# Editing an antibody Fv against a KTSC domain-containing protein

The target is a KTSC domain-containing protein from Sphingobacteriales.

Target sequence: MPSAVIKSYRYDGDTQIFEVVYHSGKVYHYLNVPESEYRLFKATMVKGIWFNRHIKNKYAFKEVTPGLNQTDLFTT

Starting Fv, numbered sequentially along each chain: VH: QVQLVQSGAEVKKPGASVKVSCKASGYTFTDLNMNWMRQAPGQGLEWMGWISDLTDEITYADKFQGRVTFTLDTSISTAYMELSRLRSDDTAVYYCARPRPNSGTAALAYWGQGTLVTVSS VL: DVVMTQSPLSLPVTLGQPASISCRSSQSLLNIYGITYLHWYLQKPGQSPQLLIYLVSNRASGVPDRFSGSGSGTDFTLKISRVEAEDVGVYYCMQRLTIPYTFGQGTKLEIK

Predicted complex (target, then binder):
């Protein structure tokens, strides 16, 4: 990476799911991400680098089909 | 012991607004995330929406969009729900509730005691 | 909206006897990660709801083992193996998958 540039992100602390949307249009959900990890991500000035180092390779994830799951956990 | 303590009962006229508070105590939350529900007399529970200090997100159930406002005052660990343009069918007990932090379940483990709001002309 | 339908709505039971409450959702509550966001709450007379069962089958802290939950997809069941006096109240299932999050109509359990 610098591979994919993060376009947007959302986090649901109740379910511990971290959603990342890349400029490519790909959407990923990272599972069981603690609130403390998200808080550090929120605070960093270098979000792409920090994410790749601490989230991308540490937590289980699934690619999500945009629109099909739009009304799920992240239509909050 | 974690507690959510809500403000007292209110009687309002149609067209007025009401603001219900929900103070968290018993341990230090690192964030102040809160769900709001209501329960009309003799009826079931209805989810109104959610506010998160952690993510800076606010979500209102569509039914309440435009009439409800959620706010937080993190300095006193208090969440607020304000409902405007009240009508008689807004008479209900209003609850704040939240999941246990970092549980991942989204199950509402902590509930306030409820605040009765009566709207009558 | 996901409609949650409970059955029965009124459940008179004899002390010491089993009780069973059904909850059906209008769509599957299984998410793409294999987690089913179905919870059960008990509202005792004059009290706030309290969490009873989370994620279909897990008892909340302090909930006696006579309570159990089961089910999958759209069909869920709460069972009480031996009803006690303190079990009186209204039982609600809730889905937390799709906004708006919704509750069943409630099942009022009473001792006859």
């Amino acid at each position: 990476m610098p591979s994919a540039v993060i376009k947007s992100y959302r986090y649901d602390g109740d379910t511990q799911i971290f959603e990342v949307v890349y400029h490519s249009g790909k959407v990923y959900h990272y599972l069981n991400v603690p609130e403390s990890e998200y808080r550090l991500f929120k605070a960093t000035m270098v979000k792409g680098i920090w994410f790749n180092r601490h989230i991308k390779n540490k937590y289980a994830f699934k690619e999500v089909t945009p629109g099909l799951n739009q009304t799920d956990l992240f239509t909050t | 012991q974690v507690q959510l303590v809500q403000s007292g009962a209110e009687v309002k006229k149609p067209g007025a607004s009401v603001k219900v508070s929900c103070k968290a105590s018993g341990y230090t939350f690192t964030d102040l995330n809160m769900n709001w529900m209501r329960q009309a007399p003799g009826q079931g529970l209805e989810w109104m929406g959610w506010i998160s200090d952690l993510t800076d997100e606010i979500t209102y159930a569509d039914k309440f969009q435009g009439r409800v406002t959620f706010t937080l005052d993190t300095s006193i660990s208090t969440a607020y729900m304000e409902l405007s343009r009240l009508r008689s069918d807004d008479t209900a007990v209003y609850y704040c509730a939240r999941p246990r932090p970092n549980s991942g379940t989204a199950a509402l483990a902590y509930w306030g005691q409820g605040t009765l709001v009566t709207v009558s002309s | 909206d996901v409609v949650m339908t409970q059955s029965p709505l009124s459940l008179p039971v004899t002390l010491g006897q089993p009780a069973s409450i059904s909850c059906r959702s209008s769509q599957s509550l299984l998410n793409i990660y294999g987690i089913t966001y179905l919870h059960w709450y008990l509202q005792k007379p004059g009290q706030s709801p309290q969490l009873l069962i989370y994620l279909v089958s897990n008892r909340a802290s302090g909930v006696p083992d006579r309570f159990s939950g089961s089910g999958s997809g759209t069909d869920f069941t709460l069972k009480i193996s031996r009803v006690e006096a303190e079990d009186v109240g209204v039982y609600y299932c809730m889905q937390r998958l799709t906004i708006p999050y919704t509750f069943g109509q409630g099942t009022k359990l009473e001792i006859k």

All structures and binding outcomes here are computed predictions, and none has been measured in an experiment.

## Heavy-chain p.Pro99Arg

Q: How would binding shift if the heavy chain took on p.Pro99Arg?

A: It would probably not shift. Neither proline nor arginine at this CDR-H3 position gives a reliable placement on the target, so there are no contacts to compare. The starting design remains the parent, the best design so far.

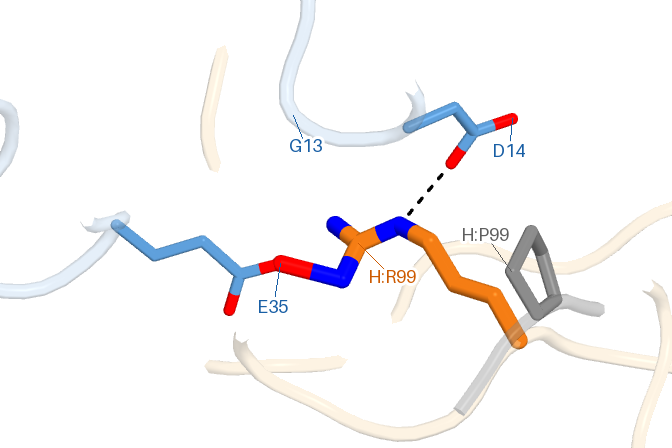
Heavy-chain p.Pro99Arg, with the old side chain in gray, the new one in orange, and target Gly13, Asp14 and Glu35 in blue. Only one of the repeated predictions is pictured each time, with dashes for its possible hydrogen bonds; the text counts only contacts that most of the models share.

## Light-chain p.Tyr33Met

Q: Does the light-chain p.Tyr33Met mutant improve binding?

A: No, it is a predicted regression. CDR-L1 trades an aromatic ring and its hydroxyl for a flexible thioether. Neither design docks convincingly, so contacts cannot explain the loss. Tyrosine stays.

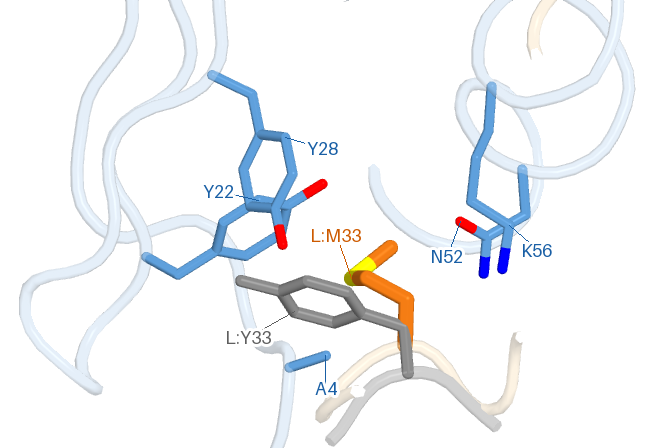
Light-chain p.Tyr33Met, with the old binder overlaid on the new pose, and target Ala4, Tyr22, Tyr28, Asn52 and Lys56.

## Light-chain p.Arg96Asp

Q: Is light-chain p.Arg96Asp tolerated without loss of affinity?

A: No, predicted affinity falls. The edit reverses a charge in CDR-L3, which may mean a positive group suits this position, though the binding mode is uncertain both before and after. Arginine stays.

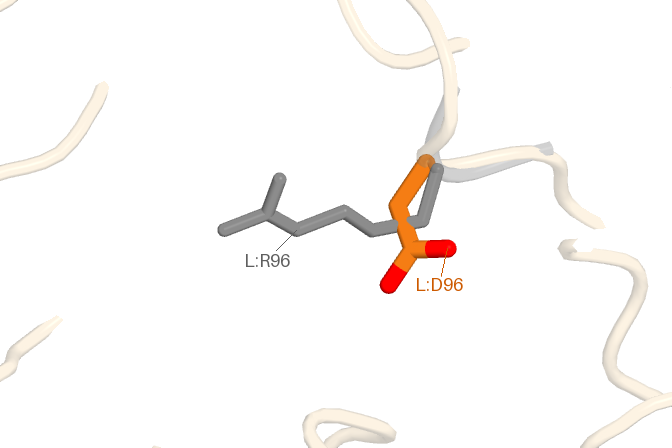
Light-chain p.Arg96Asp, with the old binder overlaid on the new pose.

## Light-chain p.Thr98Gly

Q: Is light-chain p.Thr98Gly affinity-enhancing, affinity-reducing or affinity-neutral?

A: It is predicted to be affinity-enhancing. The Fv now takes a definite position on the target, with the new CDR-L3 glycine just grazing target Thr71. So faint a contact hardly explains the gain; removing the branched side chain may relieve crowding or let the loop bend differently. This mutant becomes the parent.

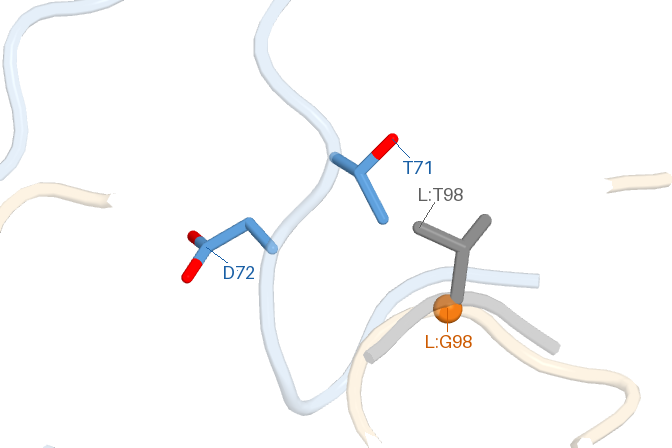
Light-chain p.Thr98Gly with target Thr71 and Asp72.

## Light-chain p.Tyr37Phe

Q: How would binding shift with light-chain p.Tyr37Phe?

A: It would likely weaken sharply. The parent's CDR-L1 tyrosine rests against target Thr15, whereas the mutant has no dependable placement. Only the hydroxyl is removed, so that group appears important, although the packing contact does not show why. The edit is dropped.

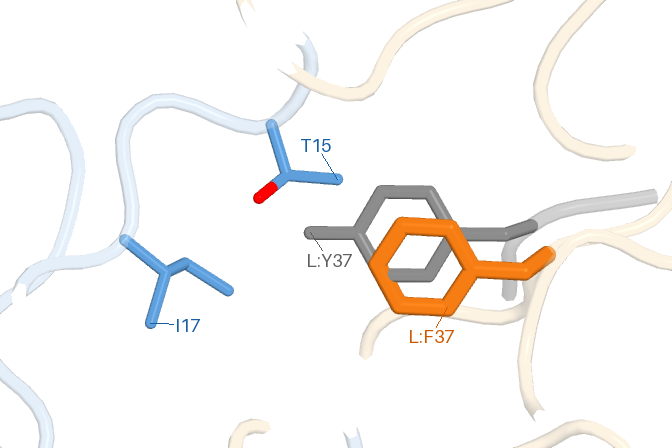
Light-chain p.Tyr37Phe overlaid on the parent's pose, with target Thr15 and Ile17.

## Heavy-chain p.Ala106Gly

Q: Does heavy-chain p.Ala106Gly represent an improvement in binding?

A: No, a large regression is predicted. This CDR-H3 alanine lies against target Asp14, and their backbones share a hydrogen bond. With glycine, the docking becomes uncertain. Glycine could form the same bond, so the likelier cause is lost methyl packing or a floppier loop. Alanine stays.

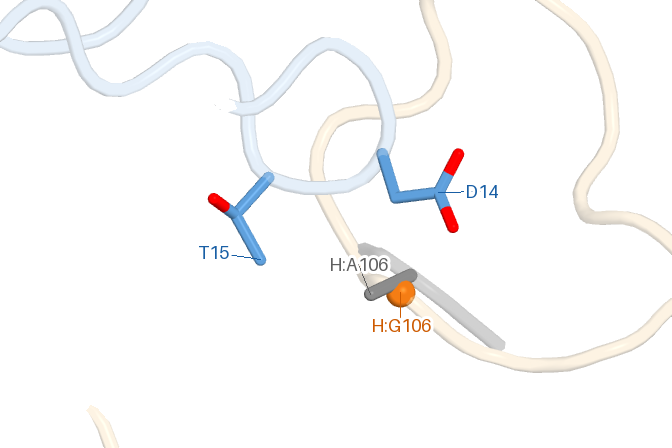
Heavy-chain p.Ala106Gly with target Asp14 and Thr15.

## Light-chain p.Ile99Ala

Q: Can the light chain accept p.Ile99Ala without losing affinity?

A: Yes, modelled affinity is about unchanged. The CDR-L3 isoleucine touches target Thr76, while alanine finds no lasting partner. New contacts may compensate: the heavy-chain Thr30 backbone hydrogen-bonds to target Arg39, heavy-chain Asn102 meets target Glu35, and heavy-chain Thr105 bonds backbone to backbone with target Asp14. With no net gain, the parent is kept.

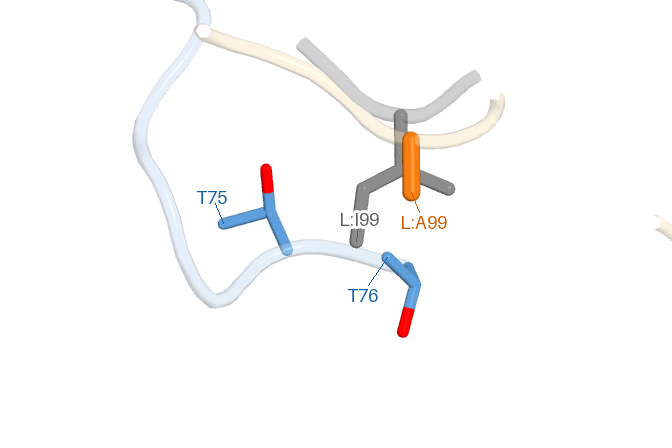
Light-chain p.Ile99Ala with target Thr75 and Thr76.

## Light-chain p.Tyr37Glu

Q: Does light-chain p.Tyr37Glu enhance affinity, reduce it or leave it alone?

A: It greatly reduces predicted affinity. A carboxylate replaces the ring that lies against target Thr15, and the Fv no longer docks reliably. Since phenylalanine also fails here, the position seems to need ring and hydroxyl together. Tyrosine stays.

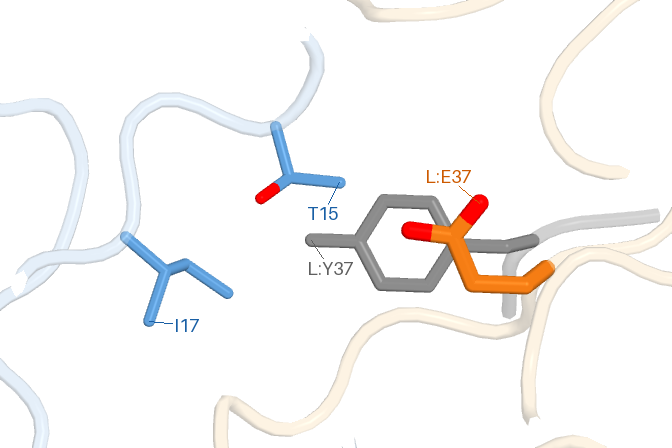
Light-chain p.Tyr37Glu overlaid on the parent's pose, with target Thr15 and Ile17.

## Light-chain p.Pro100Thr

Q: How would binding respond to light-chain p.Pro100Thr?

A: It would probably strengthen greatly. Neither residue at this CDR-L3 position holds a contact with the target, but the interface rearranges elsewhere. Light-chain Asn31 now meets target Thr71. Light-chain Ile32 leaves target Lys62, settles against target Asp72 and forms a backbone-to-backbone hydrogen bond with target Thr71. Meanwhile, light-chain Leu97 releases target Asp72 and Leu73.

Removing proline's rigid ring plausibly lets CDR-L3 relax, so that neighbouring CDR-L1 fits this target loop better. The mutant becomes the parent, carrying light-chain p.Thr98Gly + p.Pro100Thr.

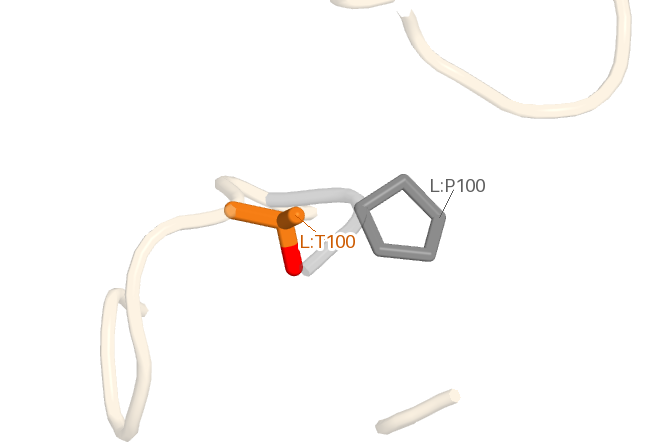
Light-chain p.Pro100Thr, with the old binder overlaid on the new pose.

## Heavy-chain p.Asn33Ser

Q: Is the heavy-chain p.Asn33Ser mutant an improvement in binding?

A: No, it is a computed regression. The CDR-H1 asparagine only brushes target Glu35, and the shorter serine keeps no consistent contact. That small difference does not fully explain the loss. Asparagine stays.

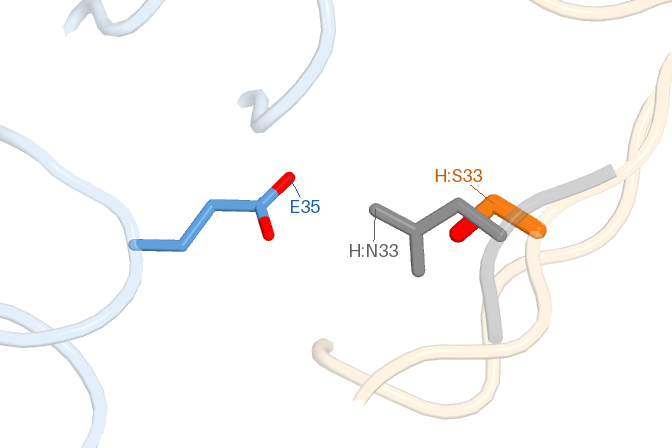
Heavy-chain p.Asn33Ser with target Glu35.

## Light-chain p.Tyr101Arg

Q: Is light-chain p.Tyr101Arg tolerated with affinity intact?

A: No, affinity is expected to drop. The CDR-L3 tyrosine's hydrogen bond to target Asp14 becomes a salt bridge, but other contacts move too. Light-chain Asn31 loses target Thr71, light-chain Tyr33 loses its hydrogen bond to the target Leu73 backbone, and light-chain Arg96 shifts its packing from target Thr15 to Leu73.

In return, heavy-chain Asn102 touches target Glu35 and light-chain Ile99 gains a backbone hydrogen bond with target Thr75. The new charge pair apparently does not repay the disturbance around it, and tyrosine stays.

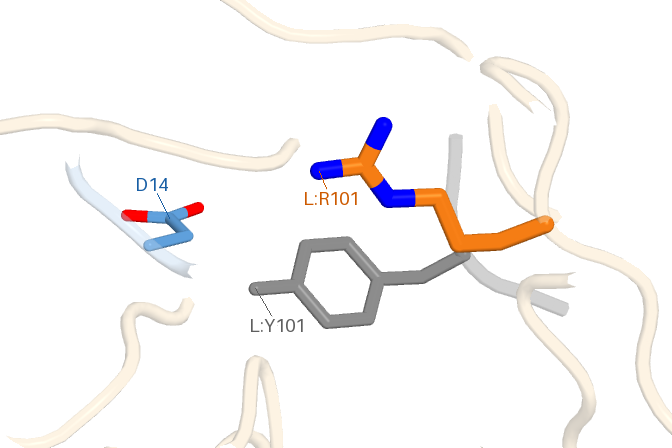
Light-chain p.Tyr101Arg with target Asp14.

## Heavy-chain p.Leu54Gln

Q: Which describes heavy-chain p.Leu54Gln: affinity-enhancing, affinity-reducing or affinity-neutral?

A: It is predicted to be strongly affinity-reducing. This CDR-H2 leucine nestles among target Tyr11, Glu35, Tyr38 and Arg39, while its backbone hydrogen-bonds to target Lys42. With glutamine, no trustworthy binding mode remains. A polar amide probably suits these rings and side-chain stems poorly. Leucine stays.

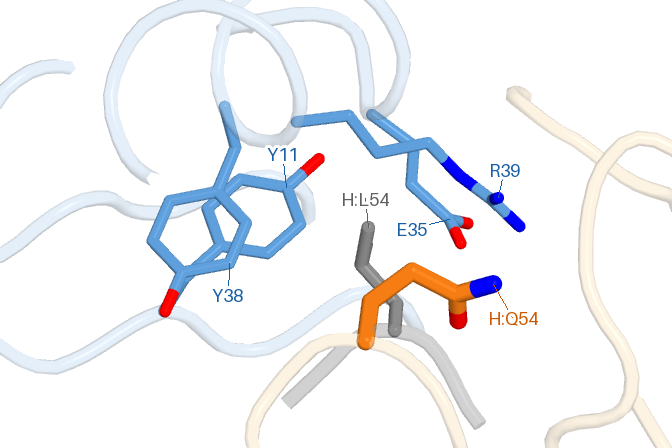
Heavy-chain p.Leu54Gln with target Tyr11, Glu35, Tyr38 and Arg39.

## Light-chain p.Arg96Lys

Q: How would binding shift if the light chain took on p.Arg96Lys?

A: It would likely weaken. Arginine forms salt bridges with target Asp12 and Asp14 and leans on target Thr15. Lysine keeps the others but loses the Asp14 bridge. Charge alone seems insufficient: arginine's broad guanidinium can span both carboxylates. These acidic partners would also fit the earlier loss with aspartate. Arginine stays.

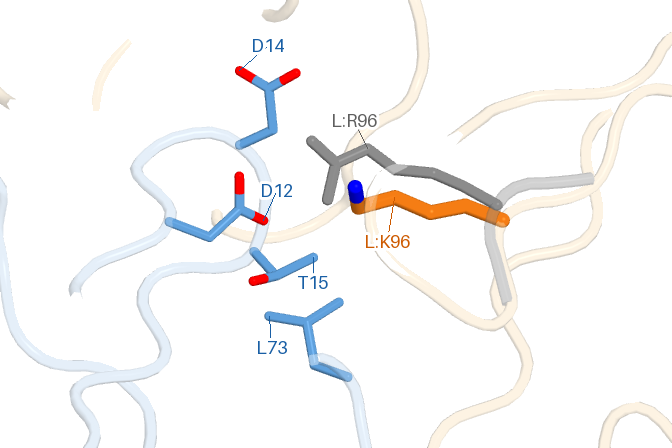
Light-chain p.Arg96Lys with target Asp12, Asp14, Thr15 and Leu73.

## Heavy-chain p.Pro99Lys

Q: Does the heavy-chain p.Pro99Lys mutant improve binding?

A: Yes, an improvement is predicted. Proline simply sits against target Asp14. Lysine keeps that contact and adds a hydrogen bond to the target Gly13 backbone and a salt bridge with target Glu35. Elsewhere, heavy-chain Asn35 gains a hydrogen bond to target Asp14, and light-chain Ile99 reaches target Leu73.

A long, positive side chain seems to suit this acidic patch. Arginine brought no gain here, but its parent lacked a settled binding mode, so the difference could reflect either background or side-chain shape. This mutant becomes the parent.

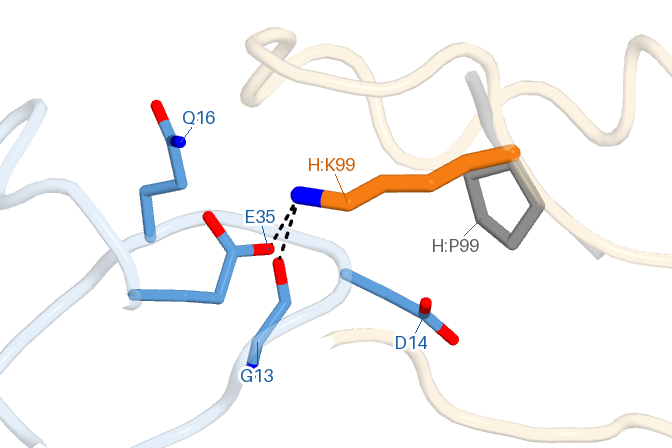
Heavy-chain p.Pro99Lys with target Gly13, Asp14, Gln16 and Glu35.

## Heavy-chain p.Ser103Asn

Q: Is heavy-chain p.Ser103Asn tolerated without loss of affinity?

A: Yes, with computed affinity about the same. Both residues hydrogen-bond to target Gln16 through the CDR-H3 backbone, which probably makes the side chain less important. The heavy-chain Gly104 backbone adds a bond to target Gln16 and light-chain Arg96 adds packing against target Asp14, without clear benefit. The parent is kept.

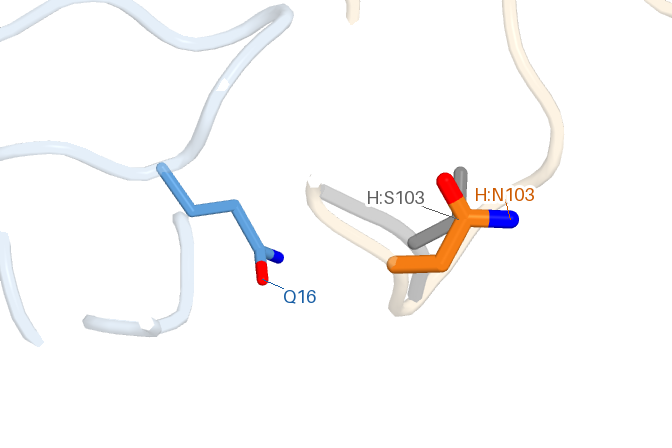
Heavy-chain p.Ser103Asn with target Gln16.

## Heavy-chain p.Asp56Leu

Q: Does heavy-chain p.Asp56Leu count as affinity-enhancing, affinity-reducing or affinity-neutral?

A: It is modelled as strongly affinity-reducing. The CDR-H2 aspartate forms a salt bridge with target Lys42, which leucine merely skims. Losing that charge pair is the likely cause, and new packing between heavy-chain Lys99 and target Gly13 does not make up for it. Aspartate stays.

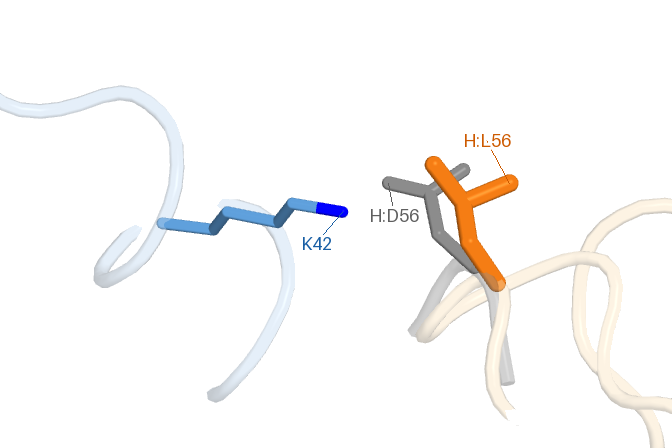
Heavy-chain p.Asp56Leu with target Lys42.

## Light-chain p.Leu30Tyr

Q: What would light-chain p.Leu30Tyr do to binding?

A: It would probably leave it about the same. Leucine and tyrosine each make only glancing contact with target Thr71, so the larger ring seems to find nothing more to grip from this CDR-L1 position. The parent is kept.

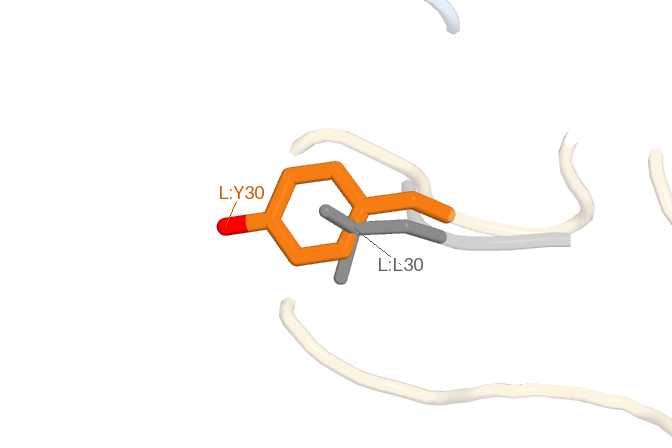
Light-chain p.Leu30Tyr in close-up.

## Light-chain p.Thr98Gly + p.Pro100Thr with heavy-chain p.Pro99Lys

The best design overall carries these three edits. It has a confidently modelled interface and is predicted to bind far better than the starting Fv.

Final sequence: VH: QVQLVQSGAEVKKPGASVKVSCKASGYTFTDLNMNWMRQAPGQGLEWMGWISDLTDEITYADKFQGRVTFTLDTSISTAYMELSRLRSDDTAVYYCARKRPNSGTAALAYWGQGTLVTVSS VL: DVVMTQSPLSLPVTLGQPASISCRSSQSLLNIYGITYLHWYLQKPGQSPQLLIYLVSNRASGVPDRFSGSGSGTDFTLKISRVEAEDVGVYYCMQRLGITYTFGQGTKLEIK

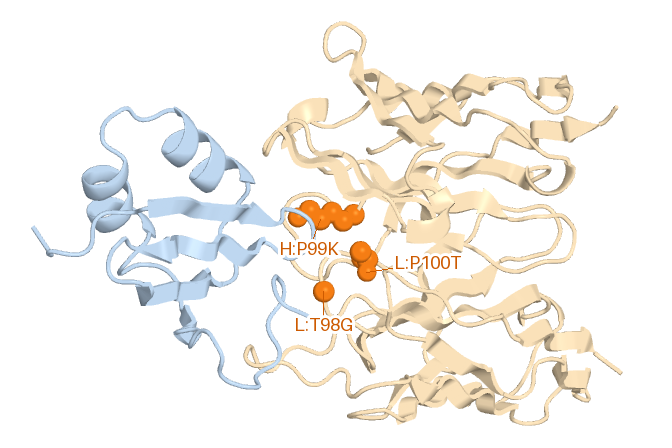
The final complex, with the target in pale blue, the binder in pale orange and the side chains that differ from the start as orange spheres.

Q: What does this target want from a binder?

A: The predictions favor positive charges and hydrogen-bond donors around the target's acidic Asp12 to Thr15 stretch. Light-chain Arg96 bridges target Asp12 and Asp14, heavy-chain Lys99 reaches target Gly13 and Glu35, and light-chain Tyr101, heavy-chain Asn35 and the heavy-chain Ala106 backbone all hydrogen-bond to target Asp14. Beside target Thr15, light-chain Tyr37 is favored with both ring and hydroxyl.

At the target helix, they favor hydrophobic heavy-chain Leu54 against target Tyr38 and nearby Tyr11, and acidic heavy-chain Asp56 opposite target Lys42. Along target Thr71 to Leu73, light-chain Ile32 and aromatic light-chain Tyr33 supply packing and hydrogen bonds. Light-chain Gly98 and Thr100 appear to help indirectly, through loop shape.

The predictions argue against making heavy-chain Leu54 polar, making heavy-chain Asp56 hydrophobic, trimming heavy-chain Asn33 or Ala106, and replacing light-chain Tyr33, Tyr37, Arg96 or Tyr101. Even conservative swaps can cost predicted affinity, and a new salt bridge is no assurance of a gain when the contacts around it shift.